Interviewer: The binder covers a patch of strands and loops on a bacterial MmcQ/YjbR family DNA-binding protein, where aromatic side chains sit among charged ones.

The target is: MPTSKQILNKLRRICLSYPDAEESETWGKPHFRVKNKIFCGFGEEEDGTPVIGFKLSMAHQKKVIARSGFWKAPYVGKHGWVSMDASKIKDWKKVEAFVDESFRLIAPKRTLAKLED

The 93-residue starting minibinder is: SNSIEEVTEEERAEILKRLKKILKEVDENPDKGIRKLDKVGVYIFKLEDIILLNALIKVTERAIKVLEKKGRKKEAKEYKKRLKEVKAVRDAQ

Structure prediction before any mutation:
Amino acid sequence: MPTSKQILNKLRRICLSYPDAEESETWGKPHFRVKNKIFCGFGEEEDGTPVIGFKLSMAHQKKVIARSGFWKAPYVGKHGWVSMDASKIKDWKKVEAFVDESFRLIAPKRTLAKLED
Amino acid sequence: SNSIEEVTEEERAEILKRLKKILKEVDENPDKGIRKLDKVGVYIFKLEDIILLNALIKVTERAIKVLEKKGRKKEAKEYKKRLKEVKAVRDAQ
Repeated sequence: MPTSKQILNKLRRICLSYPDAEESETWGKPHFRVKNKIFCGFGEEEDGTPVIGFKLSMAHQKKVIARSGFWKAPYVGKHGWVSMDASKIKDWKKVEAFVDESFRLIAPKRTLAKLED
Repeated sequence: SNSIEEVTEEERAEILKRLKKILKEVDENPDKGIRKLDKVGVYIFKLEDIILLNALIKVTERAIKVLEKKGRKKEAKEYKKRLKEVKAVRDAQ
């Protein structure tokens, strides 16, 4: 099983590839911000389970939290936040897609214009 | 988005009630109260509501005093760092 540090390093490579993205420690846990707004976070449950947090559209959140290893984030779930058990990641391309959606929901238009399409 | 992204009055009241319970537990059962504070704080940052940020500041200040009184200096230092961060986010609102 990958360590929390190994998982966090993979997440760092994904999140920090985005324009204006910065890593910061928020409440003792690593978070990734665009123009000071959190779009992704990393933490551990009390039992040591690594958890990745990101924001999805409300419709997409509903579908995703029906899957094993995903749940509505406490307190902020009604705002589209999802928590994911990161120890069960089989395909990091799916994590890339979740981070991409979260970034696009949160980043200002000027930052989004820097993405190539 | 506009109204969907904002914390409703009902949502705010519910979270304030939970923070009030944590404040009491920090005094009465510090290990339990501080564990709950550790879990809740990260989510308050995602809501970016000035009233909730101020409530979190109050609970954090109490936790620091309790930790210092009990000689738990390393934890108190961590929460002093967190307190500065919460205040900075509140002031940016």

Designer: Every structure and binding effect here comes from computation, not experiment. Each variant is compared with the parent sequence, the best design so far. Mutations are in the binder, and their contact partners are in the target.

Interviewer: Loop residue Glu5 grazes target Lys55 and His79. What is the predicted verdict on E5Y?

Designer: Unfavourable; binding goes down. Tyrosine only brushes His79, and binder Glu11 stops packing there, which may explain the loss.

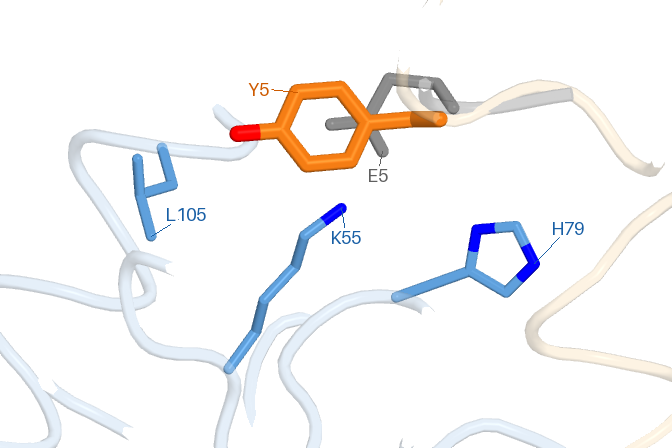
E5Y near target Lys55 and His79, with the old side chain gray, the new orange and target residues blue. In every panel, a dashed line is a polar contact in that particular model; the description keeps to bonds found in a majority of the models.

Interviewer: Glu6 grazes His79, Glu11 in helix 1 hydrogen-bonds to it, and Tyr43 in helix 2 rests on Pro74, Tyr75 and Val76. True or false: E6S, E11D and Y43R change predicted binding very little.

Designer: False; it deteriorates sharply. Asp11 trades His79 for a salt bridge with Lys78, and Arg43 loses Val76. Either could contribute.

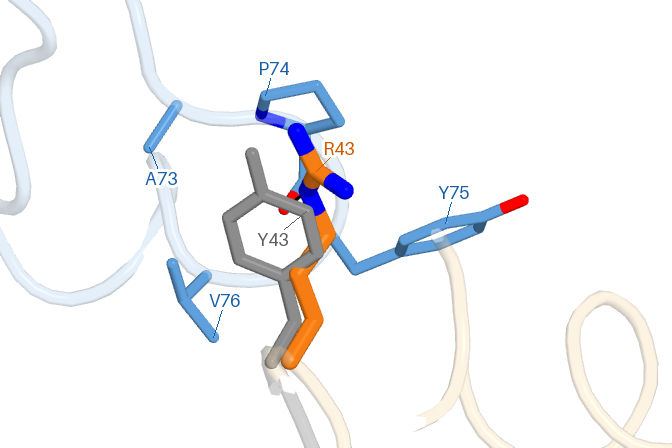
Y43R beside target Pro74, Tyr75 and Val76.

Interviewer: Assume E6H, V42Q and E48N. Glu6 skims His79, Val42 contacts Trp27 and His31, and Glu48 pairs with Lys37. Is binding predicted to drop?

Designer: No, it stays about level, so the parent sequence stands. Gln42 makes little contact and Asn48 loses the salt bridge, suggesting neither original interaction is essential.

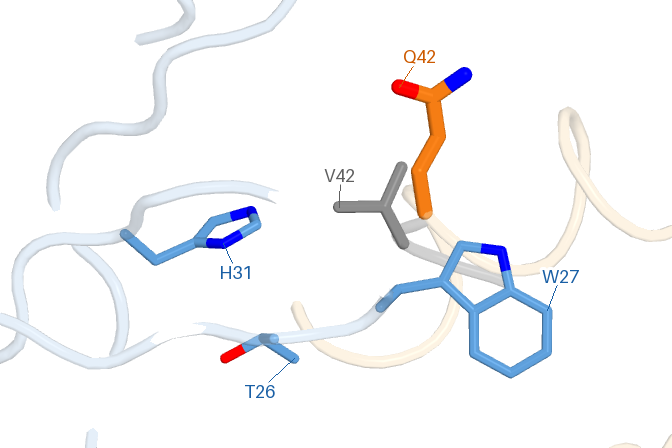
V42Q beside target Trp27 and His31.

Interviewer: Glu78 in helix 4 lies near the like-charged target Glu25. Does E78F make a weaker binder?

Designer: Yes, a weaker one is predicted. The repulsion goes, but phenylalanine finds no lasting partner, and binder Leu47 slips off His79.

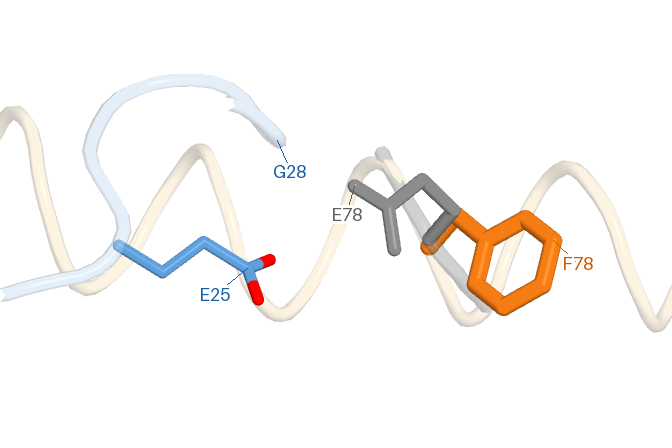
E78F near target Glu25 and Gly28.

Interviewer: Lys46 in helix 2 lies against Ile38, Val76 and Trp81. Would I regret ordering K46I?

Designer: No, it improves predicted binding and joins the parent sequence. Isoleucine keeps all three partners, probably suiting their greasy surface without the cost of burying a charge.

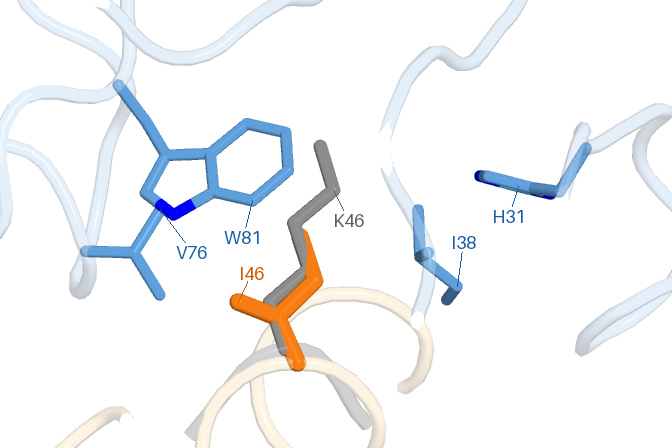
K46I among target Ile38, Val76 and Trp81.

Interviewer: Glu11 contacts Lys78 and His79, Leu37 and, faintly, Gly41 meet Trp27, and Ile46 occupies that greasy patch. Your verdict on E11D, L37D, G41S and I46T?

Designer: Very unfavourable; predicted binding falls steeply. Ser41 hydrogen-bonds to Trp27, but Asp37 leaves that ring and Thr46 loses Ile38. Lost hydrophobic packing plausibly outweighs the new polar contacts.

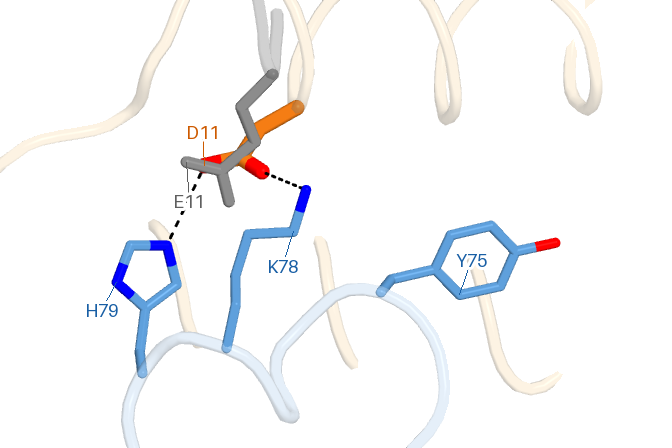
E11D near target Tyr75, Lys78 and His79.

Interviewer: Leu47 touches Val76, Glu48 pairs with Lys37, and binder Glu78 neighbours Glu25. True or false: L47K, E48Q and E78K hardly matter.

Designer: False; predicted binding deteriorates badly, and no reliable bound arrangement emerges. Added positive charge near the target's lysines might be responsible, but there are no trustworthy contacts to check.

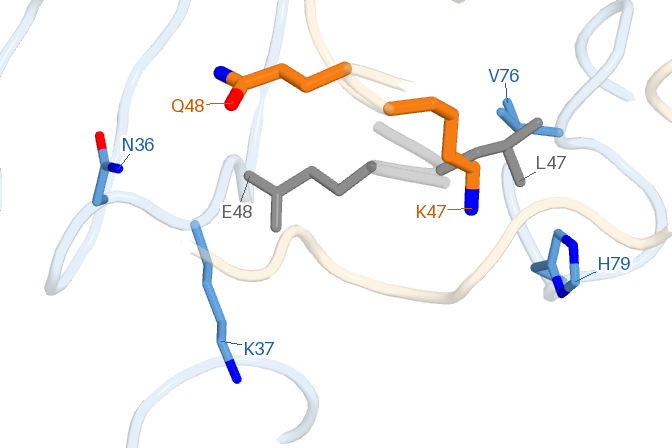
L47K and E48Q with target Lys37, Val76 and His79.

Interviewer: Assume I46E alone, replacing the isoleucine against Ile38, Val76 and Trp81. Is a drop predicted?

Designer: Yes, a large one. Glutamate loses Trp81 and only skims the others. A carboxylate gives up water at a cost that this nonpolar patch probably cannot repay.

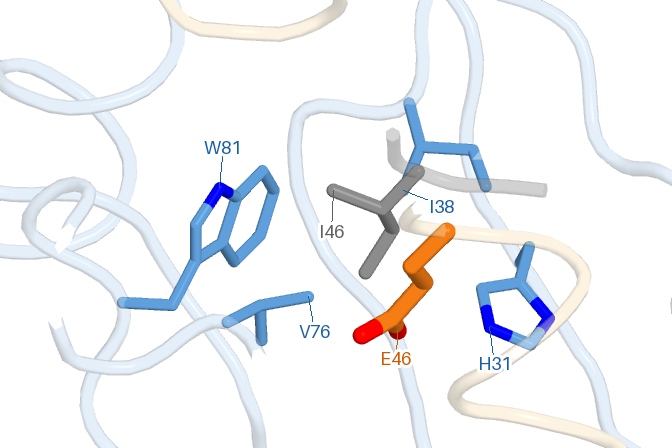
I46E among target Ile38, Val76 and Trp81.

Interviewer: Leu23 has no regular partner, Gly41 grazes Trp27, Tyr43 covers Pro74 through Val76, and Phe45 contacts Thr26 and Trp27. Do L23K, G41A, Y43G and F45H weaken binding?

Designer: No, they are predicted to strengthen it, and all four carry forward. Ala41 now packs against Trp27, His45 keeps both partners, and binder Asp38 settles onto Trp27. Gly43 gives up most contact, so a closer fit around Trp27 may compensate, though no single mutation can take credit.

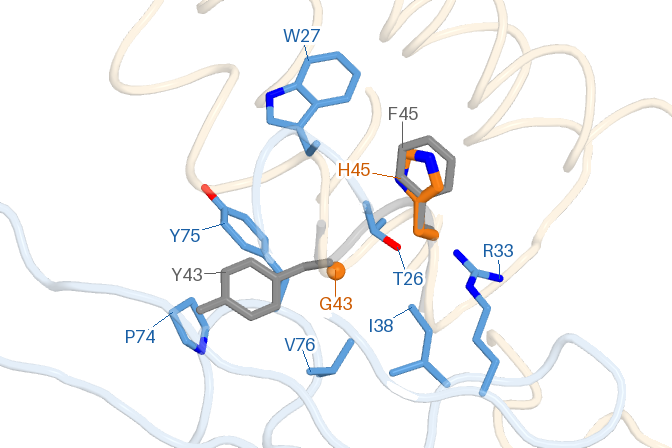
F45H and Y43G near target Thr26, Trp27, Tyr75 and Val76.

Interviewer: Glu5 now bonds with Lys55, His79 and Trp81, Val40 touches Tyr75, Glu48 pairs with Lys37, and Glu85 hydrogen-bonds to Trp27's backbone. Would I regret E5Q, V40Y, E48W and E85Q?

Designer: Probably; predicted binding gets worse. Tyr40 and Trp48 pack against the target, but both glutamines lose their predecessors' bonds. Extra bulk apparently doesn't replace those polar links.

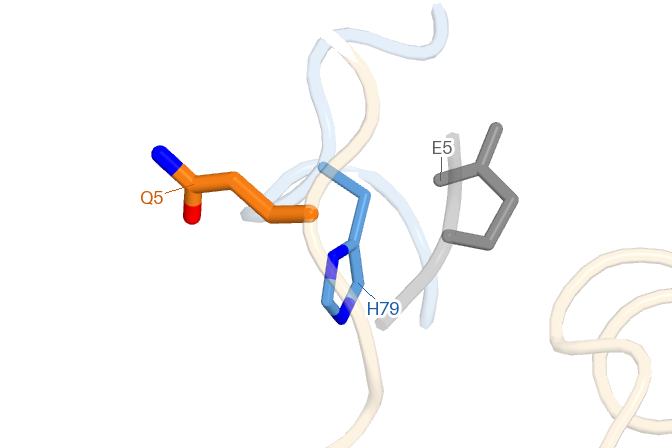
E5Q near target His79, with the old binder laid onto the new pose.

Interviewer: Ile4 touches Ile106, Val42 touches His31, and Ile50 has no consistent partner. What verdict for I4L, V42I and I50V?

Designer: Neutral; predicted binding is roughly flat, and none is kept. Ile42 adds Trp27 while Leu4 loses Ile106, so gains and losses may cancel.

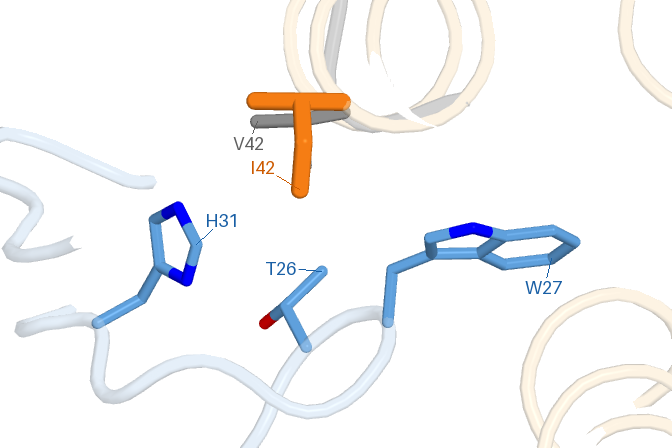
V42I beside target Trp27 and His31.

Interviewer: Glu11 contacts Lys78 and His79, Ile46 sits in its patch, and binder Glu78 remains near Glu25. True or false: E11D, I46H and E78D change little.

Designer: False; predicted binding deteriorates greatly. Asp11 loses His79, and His46 loses Val76. A flat, polar ring likely fits there poorly, though its effect isn't isolated.

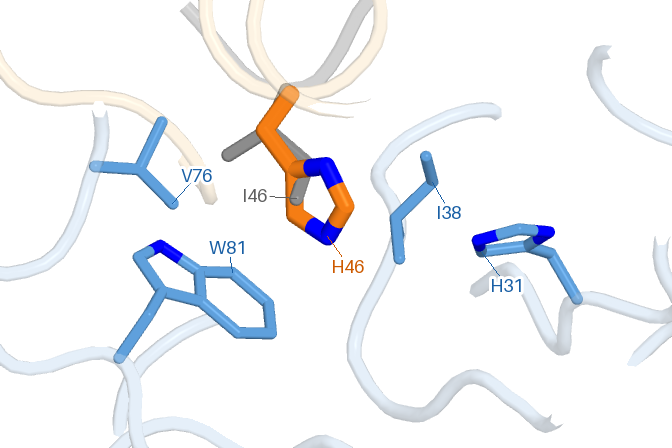
I46H among target Ile38, Val76 and Trp81.

Interviewer: Assume E6Q, I46V and L47D. Glu6 brushes His79, Ile46 has its usual three partners, and Leu47 contacts Val76 and His79. Is binding predicted to drop?

Designer: Yes, severely. Val46 retains its partners, while Asp47 abandons both of leucine's for a hydrogen bond to Tyr75. That makes position 47 the likelier cause.

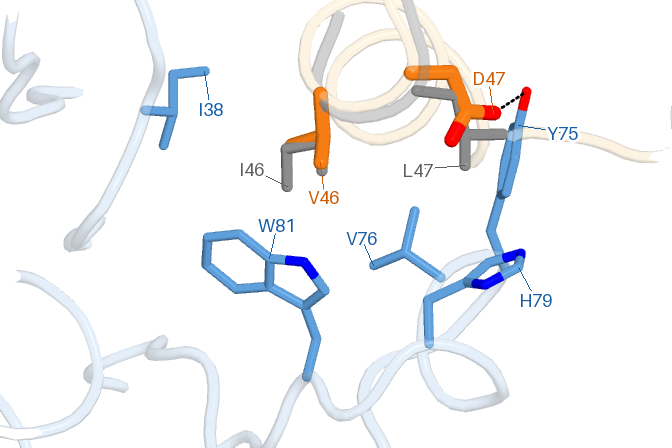
I46V and L47D near target Tyr75, Val76, His79 and Trp81.

Interviewer: Glu5 bonds with Lys55, His79 and Trp81, Val42 touches His31, and Glu85 bonds to Trp27's backbone. Do E5Y, V42I and E85K make a weaker binder?

Designer: No, a stronger one is predicted, and it becomes the parent sequence. Tyr5 lies against Lys55 and His79 and hydrogen-bonds to Trp81. Ile42 spans Thr26, Trp27 and His31, while Lys85 just grazes Glu25. E5Y alone hurt earlier, so any benefit seems to depend on the surrounding sequence.

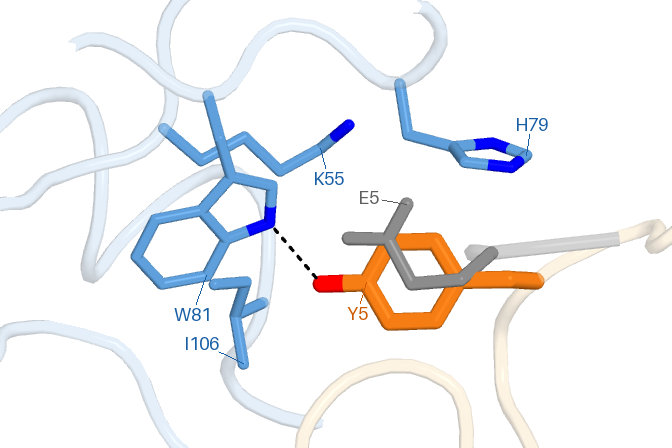
E5Y beside target Lys55, His79 and Trp81.

Interviewer: Y5E, H45F, I46K and K85E restore starting residues. Tyr5 holds those new contacts, His45 meets Thr26 and Trp27, Ile46 covers its patch, and Lys85 skims Glu25. Would I regret them?

Designer: Probably; predicted binding worsens. Glu85 regains its backbone bond and positions 45 and 46 keep their partners, but Glu5 retains almost nothing. That loss and the charge returning to position 46 are plausible causes.

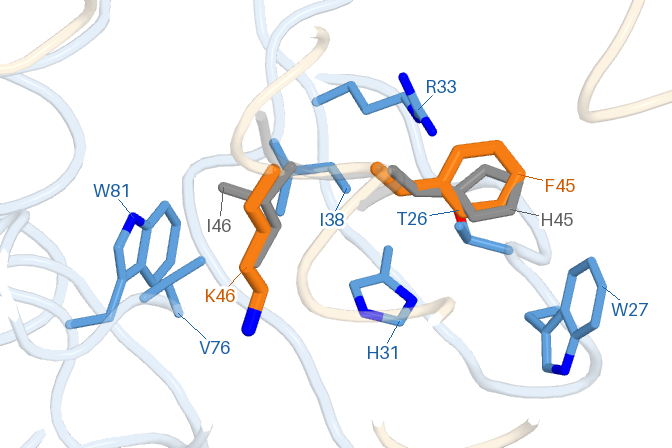
I46K and H45F near target Trp27, Ile38, Val76 and Trp81.

Interviewer: Leu47 rests on Val76 and His79. Your verdict on L47G?

Designer: Strongly unfavourable; predicted binding plunges. Glycine hardly reaches Val76, and binder Tyr5 loses its bond to Trp81. Removing the side chain probably leaves a gap and may loosen the helix end.

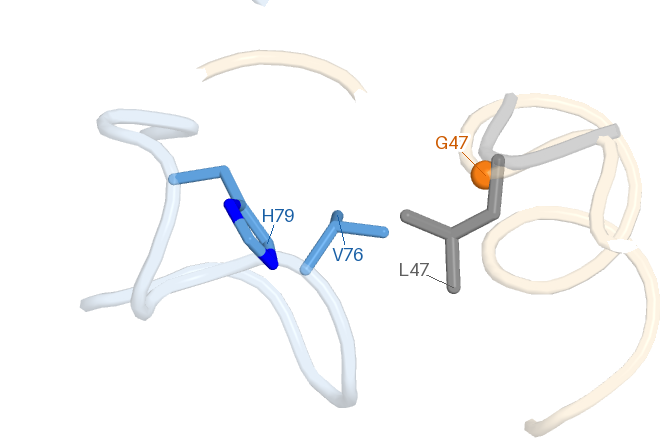
L47G beside target Val76 and His79.

Interviewer: Which design comes out best overall?

Designer: The one carrying E5Y, L23K, G41A, V42I, Y43G, F45H, K46I and E85K. It is predicted to bind far better than the start, with a confidently modelled interface.

Its sequence is: SNSIYEVTEEERAEILKRLKKIKKEVDENPDKGIRKLDKVAIGIHILEDIILLNALIKVTERAIKVLEKKGRKKEAKEYKKRLKKVKAVRDAQ

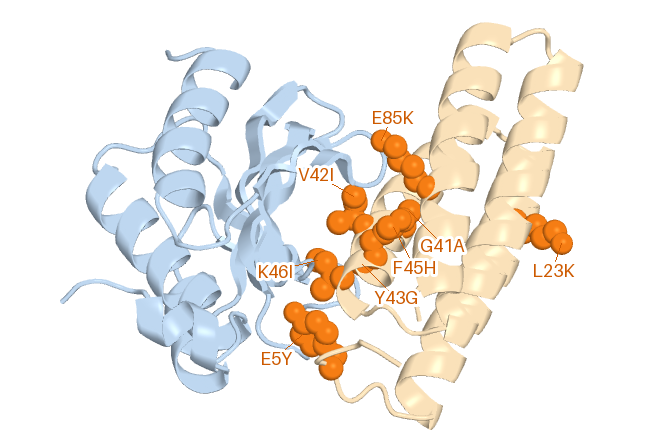
The final complex, target pale blue and binder pale orange, with changed side chains as orange spheres.

Interviewer: What does this target want from a binder?

Designer: The predictions favour hydrophobic packing from helix 2. Single mutations give the firmest evidence: isoleucine at binder position 46 against target Ile38, Val76 and Trp81, and leucine at 47 against Val76 and His79.

Target Trp27 is the other anchor, surrounded by binder Leu37, Asp38, Ala41, Ile42 and His45, with support from helices 3 and 4. Binder Tyr5 and Glu11 hold target His79. These preferences are less certain, since their support comes from combined mutations.

The predictions argue against charged or polar residues at binder positions 46 and 47, glycine at 47, and phenylalanine at 78. Shortening Glu11 to aspartate also looks risky, though that mutation never appears alone.